Designing a minibinder for a C-type lectin domain-containing protein from Enterobius vermicularis

Target sequence: KQQAANCSYPHISVPEIPACYFEVKETGNYSEVSNRCQEHGMHVASVLSKKENDFLLTFLMGKYGNSFEHFLGLTEQGTWEDGSPVSFINGSSRCNVALTRFGWKCRMYTEHSAICKRIKVD

Starting binder, 67 residues: MDFTKEDVKNEENWEKFADTFTDLVERHFNFPGVLDLEKFKRNIRGADLEDRKIFLSDYLTLVEILQ

Structure prediction before any mutation:
Amino acid sequence: KQQAANCSYPHISVPEIPACYFEVKETGNYSEVSNRCQEHGMHVASVLSKKENDFLLTFLMGKYGNSFEHFLGLTEQGTWEDGSPVSFINGSSRCNVALTRFGWKCRMYTEHSAICKRIKVD
Amino acid sequence: MDFTKEDVKNEENWEKFADTFTDLVERHFNFPGVLDLEKFKRNIRGADLEDRKIFLSDYLTLVEILQ
Repeated sequence: KQQAANCSYPHISVPEIPACYFEVKETGNYSEVSNRCQEHGMHVASVLSKKENDFLLTFLMGKYGNSFEHFLGLTEQGTWEDGSPVSFINGSSRCNVALTRFGWKCRMYTEHSAICKRIKVD
Repeated sequence: MDFTKEDVKNEENWEKFADTFTDLVERHFNFPGVLDLEKFKRNIRGADLEDRKIFLSDYLTLVEILQ
């Protein structure tokens, strides 16, 4: 898809990561934010490498400083919502996790913003 | 420009770091309406020592990605 390859506003990208991202700012539980990602044709984001983790961290720390927690798409079964293999873990797992400046933390009973992702398909 | 962990303690070098990182982001993130670059710079400049180490690590990773 041409837009997924080049990502248009309000989706974000960096050249070396083949994905488009979108921030769901409205807080919700995991199911609510997952539904919002799906409304944009995306899943709650998988994070498959340190490079990907640090790109998202740069975006969030830059935007919010030290005051953010955003859901990633890790399920209670330790799998990614989008079906990607689990190739990288940066903290807690086998729970819904939020990306924080200190790594991934279990957030099962609280509401948060989320990062959505669509993998670019050539 | 190379930055190291010694720079996180030096206020003059840290201001230079904040400028450099902001410029890198401006040049390579293709969504200028999504990120407030002045706020981005302020967040870096005002970071405490622990957060400065995180920003430095993020910068070094991003430079590697963009090469």

Every structure and every effect on binding described here comes from computation, not experiment.

1. What happens to predicted binding with L60Q? It improves, and this variant becomes the working design. The starting binder has no reliably modelled placement, and Q60, in the binder's fifth helix, makes no lasting contact with the target. A polar side chain may suit an exposed position, but the contacts do not explain the gain.

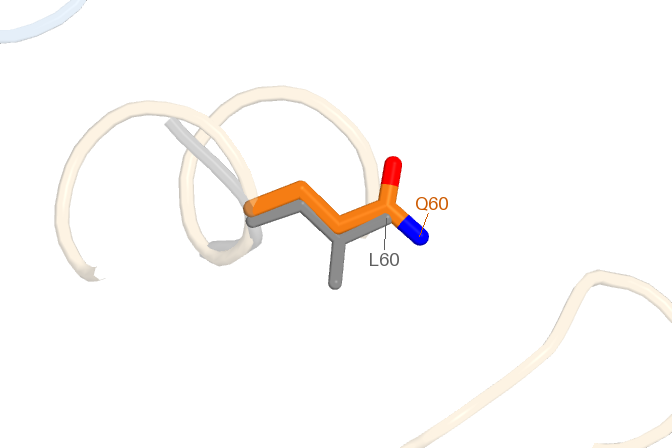
L60Q, with no target residue near enough to draw; close-ups show old side chains in gray, new ones in orange and target residues in blue. Here and below, any dashes link polar atoms that lie close in one sampled model; the discussion ignores those that don't recur across predictions.

2. How should the variant with V25N and F31Y rank against the working design in predicted binding? Far below it. Beforehand, V25 in the second helix only grazes target T58, and F31 in the third has no consistent target contact. Afterward, the binder cannot be placed reliably. Both changes add polarity and might disturb the binder's own packing, but their effects cannot be separated.

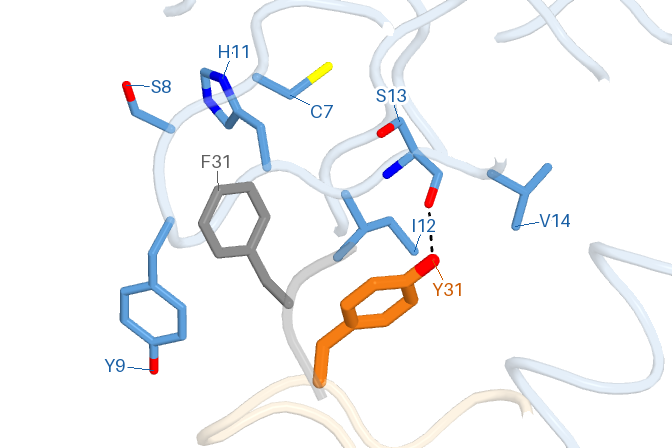
F31Y with target residues including Y9, H11, I12, S13 and V14.

3. Is the L66M variant predicted to bind better, worse or the same? Far better, and the change is kept. Near the end of the fifth helix, L66 only brushes target V14 and E16, whereas M66 settles against V14. Methionine's flexible, unbranched chain probably reaches this hydrophobic spot on the target's loop more easily.

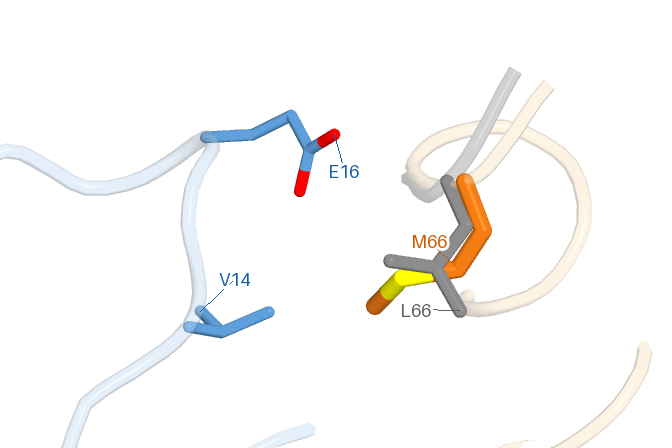
L66M with target V14 and E16.

4. Will K39L with N43S let the modelled binder engage the target more strongly? No, far less strongly. In the fourth helix, K39 hydrogen-bonds to the backbone of target K63, while N43 bonds to that of target G62 and rests against G65. The variant has no dependable placement. Leucine's side chain cannot hydrogen-bond and serine may be too short, so either could be responsible.

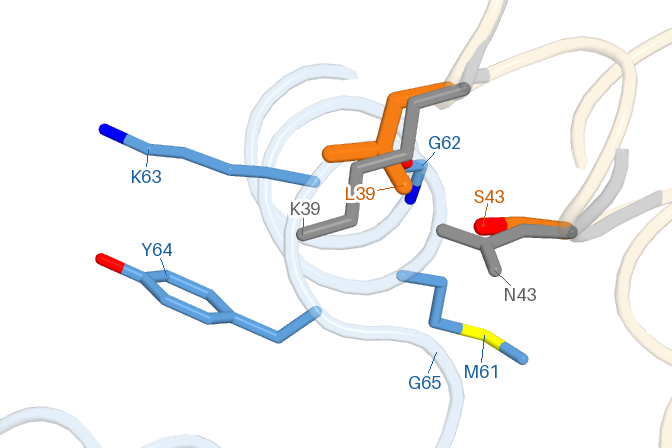
K39L and N43S, laid onto the earlier design's pose, with target M61, G62, K63, Y64 and G65.

5. Does I65M with M66F give better predicted affinity? Yes, far better, and both are carried forward. Position 65 keeps its contacts with target E16 and K51 and adds I17, while F66 covers target E16 as well as V14. Elsewhere, binder E50 meets target F102, V34 leaves target I12, and D58 loses its hydrogen bond to target T58. Broader nonpolar coverage at the helix tip plausibly outweighs the losses, though neither change can take sole credit.

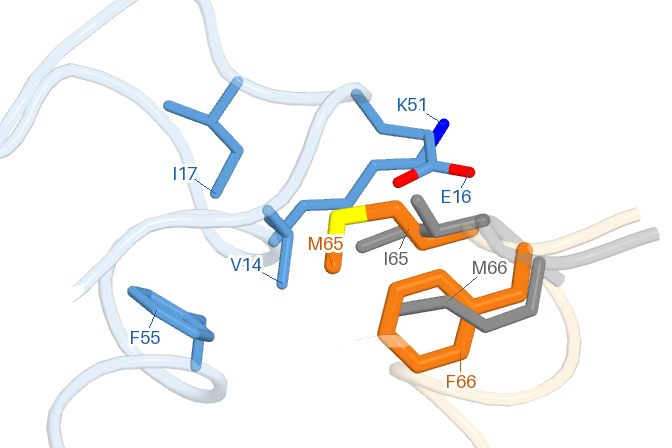
I65M and M66F with target V14, E16, I17, K51 and F55.

6. What happens to predicted binding if we make V34L and L35I together? It gets much weaker. In the third helix, L34 keeps valine's contacts with target Y9 and P10 and adds I12. In the adjoining loop, I35 stays against target F59 but loses K63. Both changes remain hydrophobic, suggesting that shape matters here.

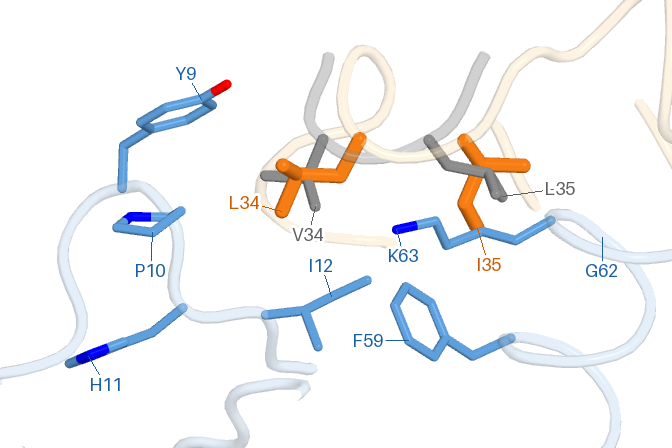
V34L and L35I with target Y9, P10, I12, F59 and K63.

7. Where does V34L alone rank against the working design in predicted binding? Below it. Leucine lies against target Y9 and P10 just as valine does, and binder D51 gains contact with target R101. The extra bulk may fit poorly, but the contacts show no clear cause.

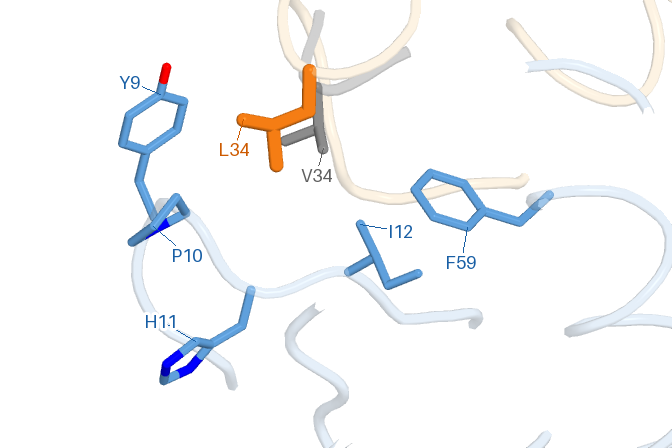
V34L with target Y9, P10, H11, I12 and F59.

8. Is L35I alone better, worse or the same for predicted binding? Far worse, despite new contacts from binder V34, D51 and D58. Position 35 keeps target K63 but trades F59 for G62. Since I35 retains F59 in round 6 and that variant also fares badly, a likelier cause than any one lost contact is that isoleucine's branch next to the backbone suits this loop poorly.

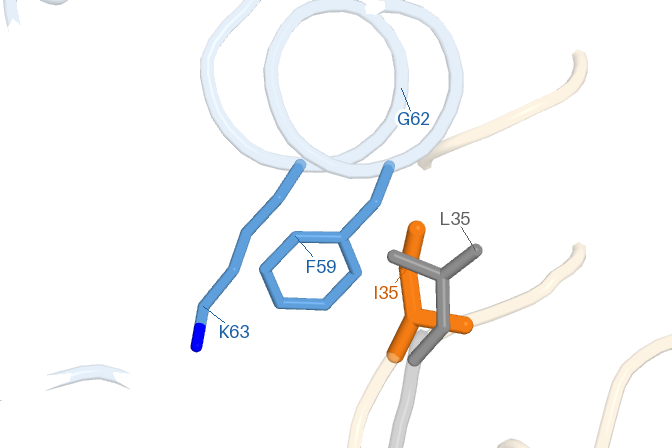
L35I with target F59, G62 and K63.

9. Will V63A strengthen the binder's predicted hold on the target? No, it stays about the same, and V63 remains. Neither side chain at this fifth-helix position touches the target consistently, which probably explains why trimming it matters little.

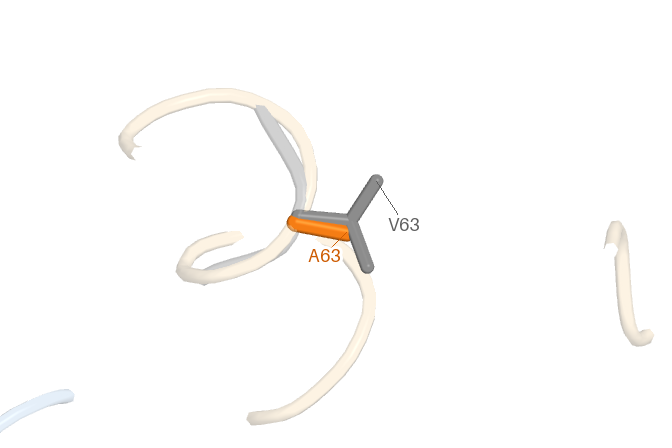
V63A, with no target residue near enough to draw.

10. Does F21Y with E50D raise predicted affinity? No, affinity is poorer. In the second helix, Y21 keeps phenylalanine's contact with target T58 and adds a hydrogen bond to it. In the fifth, the shorter D50 loses glutamate's contact with target F102. That loss, or the cost of burying a hydroxyl, could outweigh the new bond.

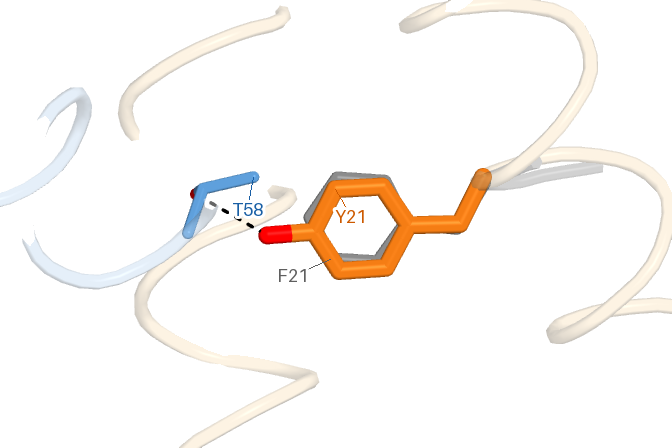
F21Y with target T58.

11. What does F29L do to predicted binding? It weakens it greatly. Both side chains sit in a binder loop against target V14 and F55. Binder M65 shifts from target I17 to V14, while V34 and D51 gain target I12 and R101. These small rearrangements do not account for so large a drop.

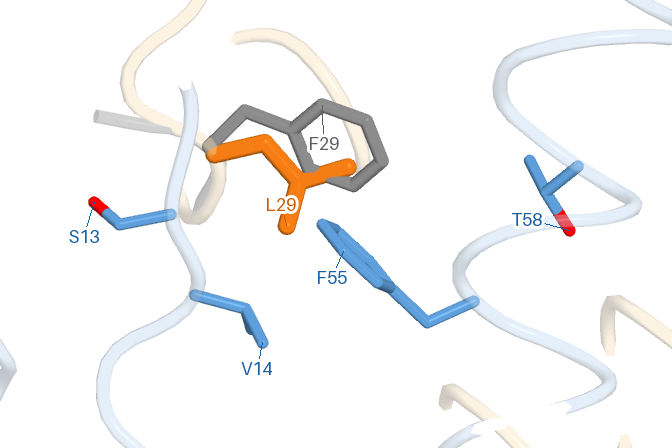
F29L with target S13, V14, F55 and T58.

12. How should the variant with D23E and F29T rank in predicted binding? Above the working design, which it replaces. Binder position 23 stays off the interface, and T29 still meets target V14 and F55. Neighboring N30 now lies against target I12 and hydrogen-bonds to the backbone of H11 and S13, although binder V34 loses target Y9 and E50 loses F102. Small, polar threonine may let the loop settle in a way leucine does not, but it is not tested apart from D23E.

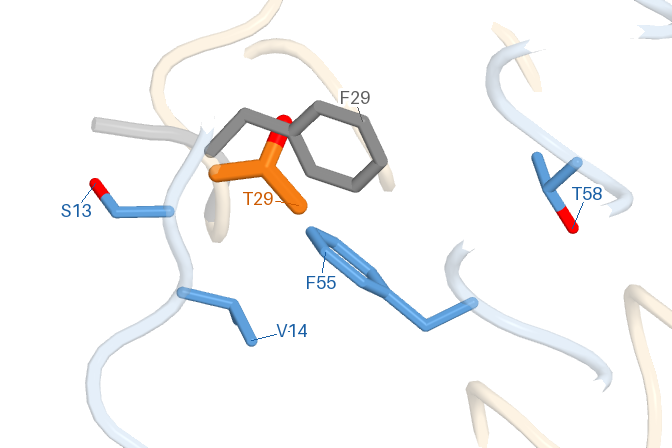
F29T with target S13, V14, F55 and T58.

13. Is the variant with L35I and F40H expected to bind better, worse or the same? Far worse. I35 keeps target F59 and adds K63, while H40, in the fourth helix, keeps target G62 but loses T58. Binder T61 and M65 gain contacts, and V34 loses target P10. Histidine may cover the target's helix less well than phenylalanine, but L35I is damaging by itself in round 8, so histidine's share is unknown.

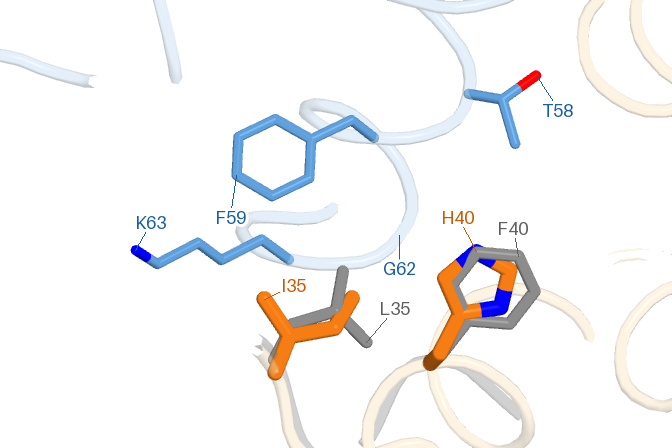
L35I and F40H with target T58, F59, G62 and K63.

14. Will V34E let the modelled binder engage more strongly? No, far less strongly. Glutamate leaves target P10 for I12 and F59, forming salt bridges with target K25 and K63 but approaching the like charge of target E23. Binder T29, N30 and F31 lose contacts with target F55, H11 and T58, respectively. The long, charged side chain seems to unsettle its neighbors more than the salt bridges can repay.

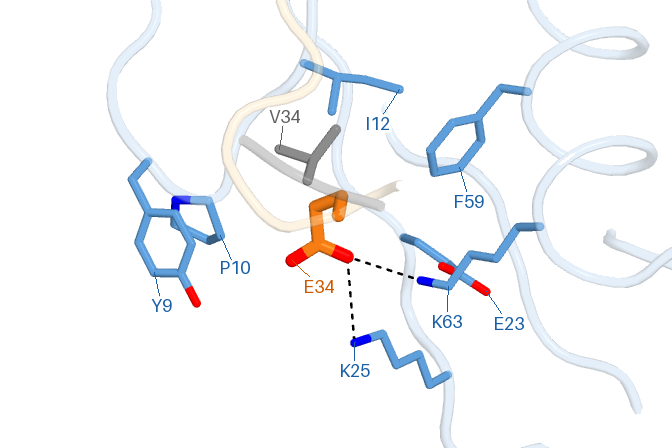
V34E with target P10, I12, E23, K25, F59 and K63.

15. Does K39E give better predicted affinity? No, about equal affinity, so K39 stays. The hydrogen bond to the backbone of target K63 disappears, and E39 only skims target G62 and K63. That bond appears dispensable, which casts some suspicion on N43S in round 4 without clearing K39L.

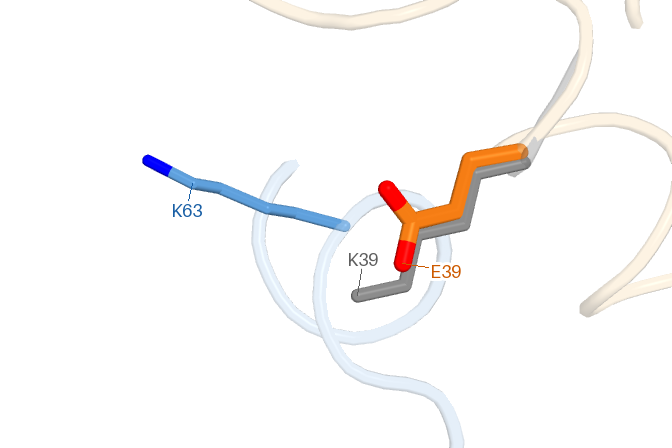
K39E with target K63.

16. What happens to predicted binding with T61R? It gets much weaker. In the fifth helix, T61 nestles against target K51 and D54 and hydrogen-bonds to D54. Arginine forms a salt bridge with D54 but loses K51 and comes near the positive charge of target K50. Binder N30 also loses hydrogen bonds to target S13, and T29 leaves target F55. Bulk and repulsion probably disturb the wider interface.

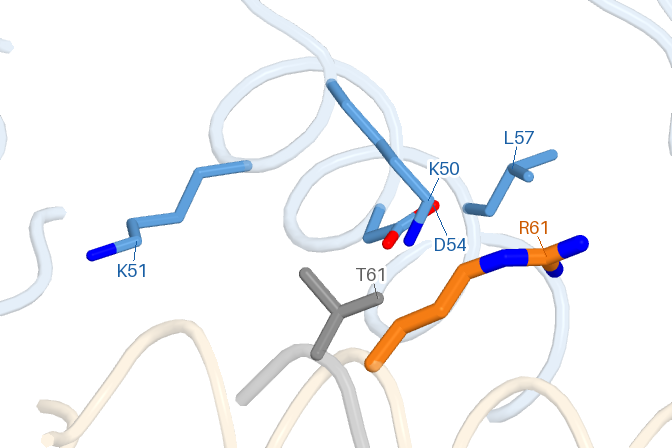
T61R with target K50, K51, D54 and L57.

The best design overall comes from round 12 and carries D23E, F29T, L60Q, I65M and L66F relative to the start. It is predicted to bind far better than the starting binder, with a confidently modelled interface.

Final sequence: MDFTKEDVKNEENWEKFADTFTELVERHTNFPGVLDLEKFKRNIRGADLEDRKIFLSDYQTLVEMFQ

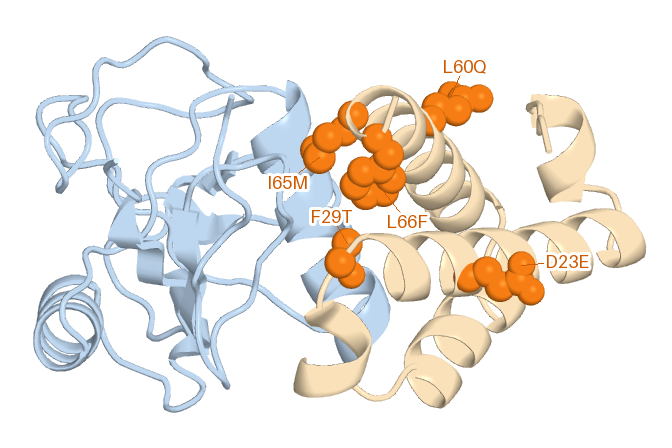
The final complex, with the target in pale blue, the binder in pale orange and side chains that differ from the start as orange spheres.

The predictions favor nonpolar coverage of the target's helix and neighboring loop. Binder F21, F31, L35, F40 and L62 together cover target F55, T58, F59 and G62, while M65 and F66 cover target V14, E16, I17 and K51. Binder I54 and F55 rest against target M61, beside a salt bridge from binder D51 to target R101, though these positions are untested.

The favored polar contacts come from compact side chains: binder N30 to the backbone of target H11 and S13, N43 to that of target G62, and T61 to target D54. Threonine at binder position 29, valine at 34 and leucine at 35 are the preferred choices among those tried, as is glutamine at 60, away from the interface. Binder position 39 tolerates glutamate, and 63 tolerates alanine.

The predictions argue against leucine at binder position 29, larger side chains at 34, isoleucine at 35 and arginine at 61, even where the change brings a new salt bridge.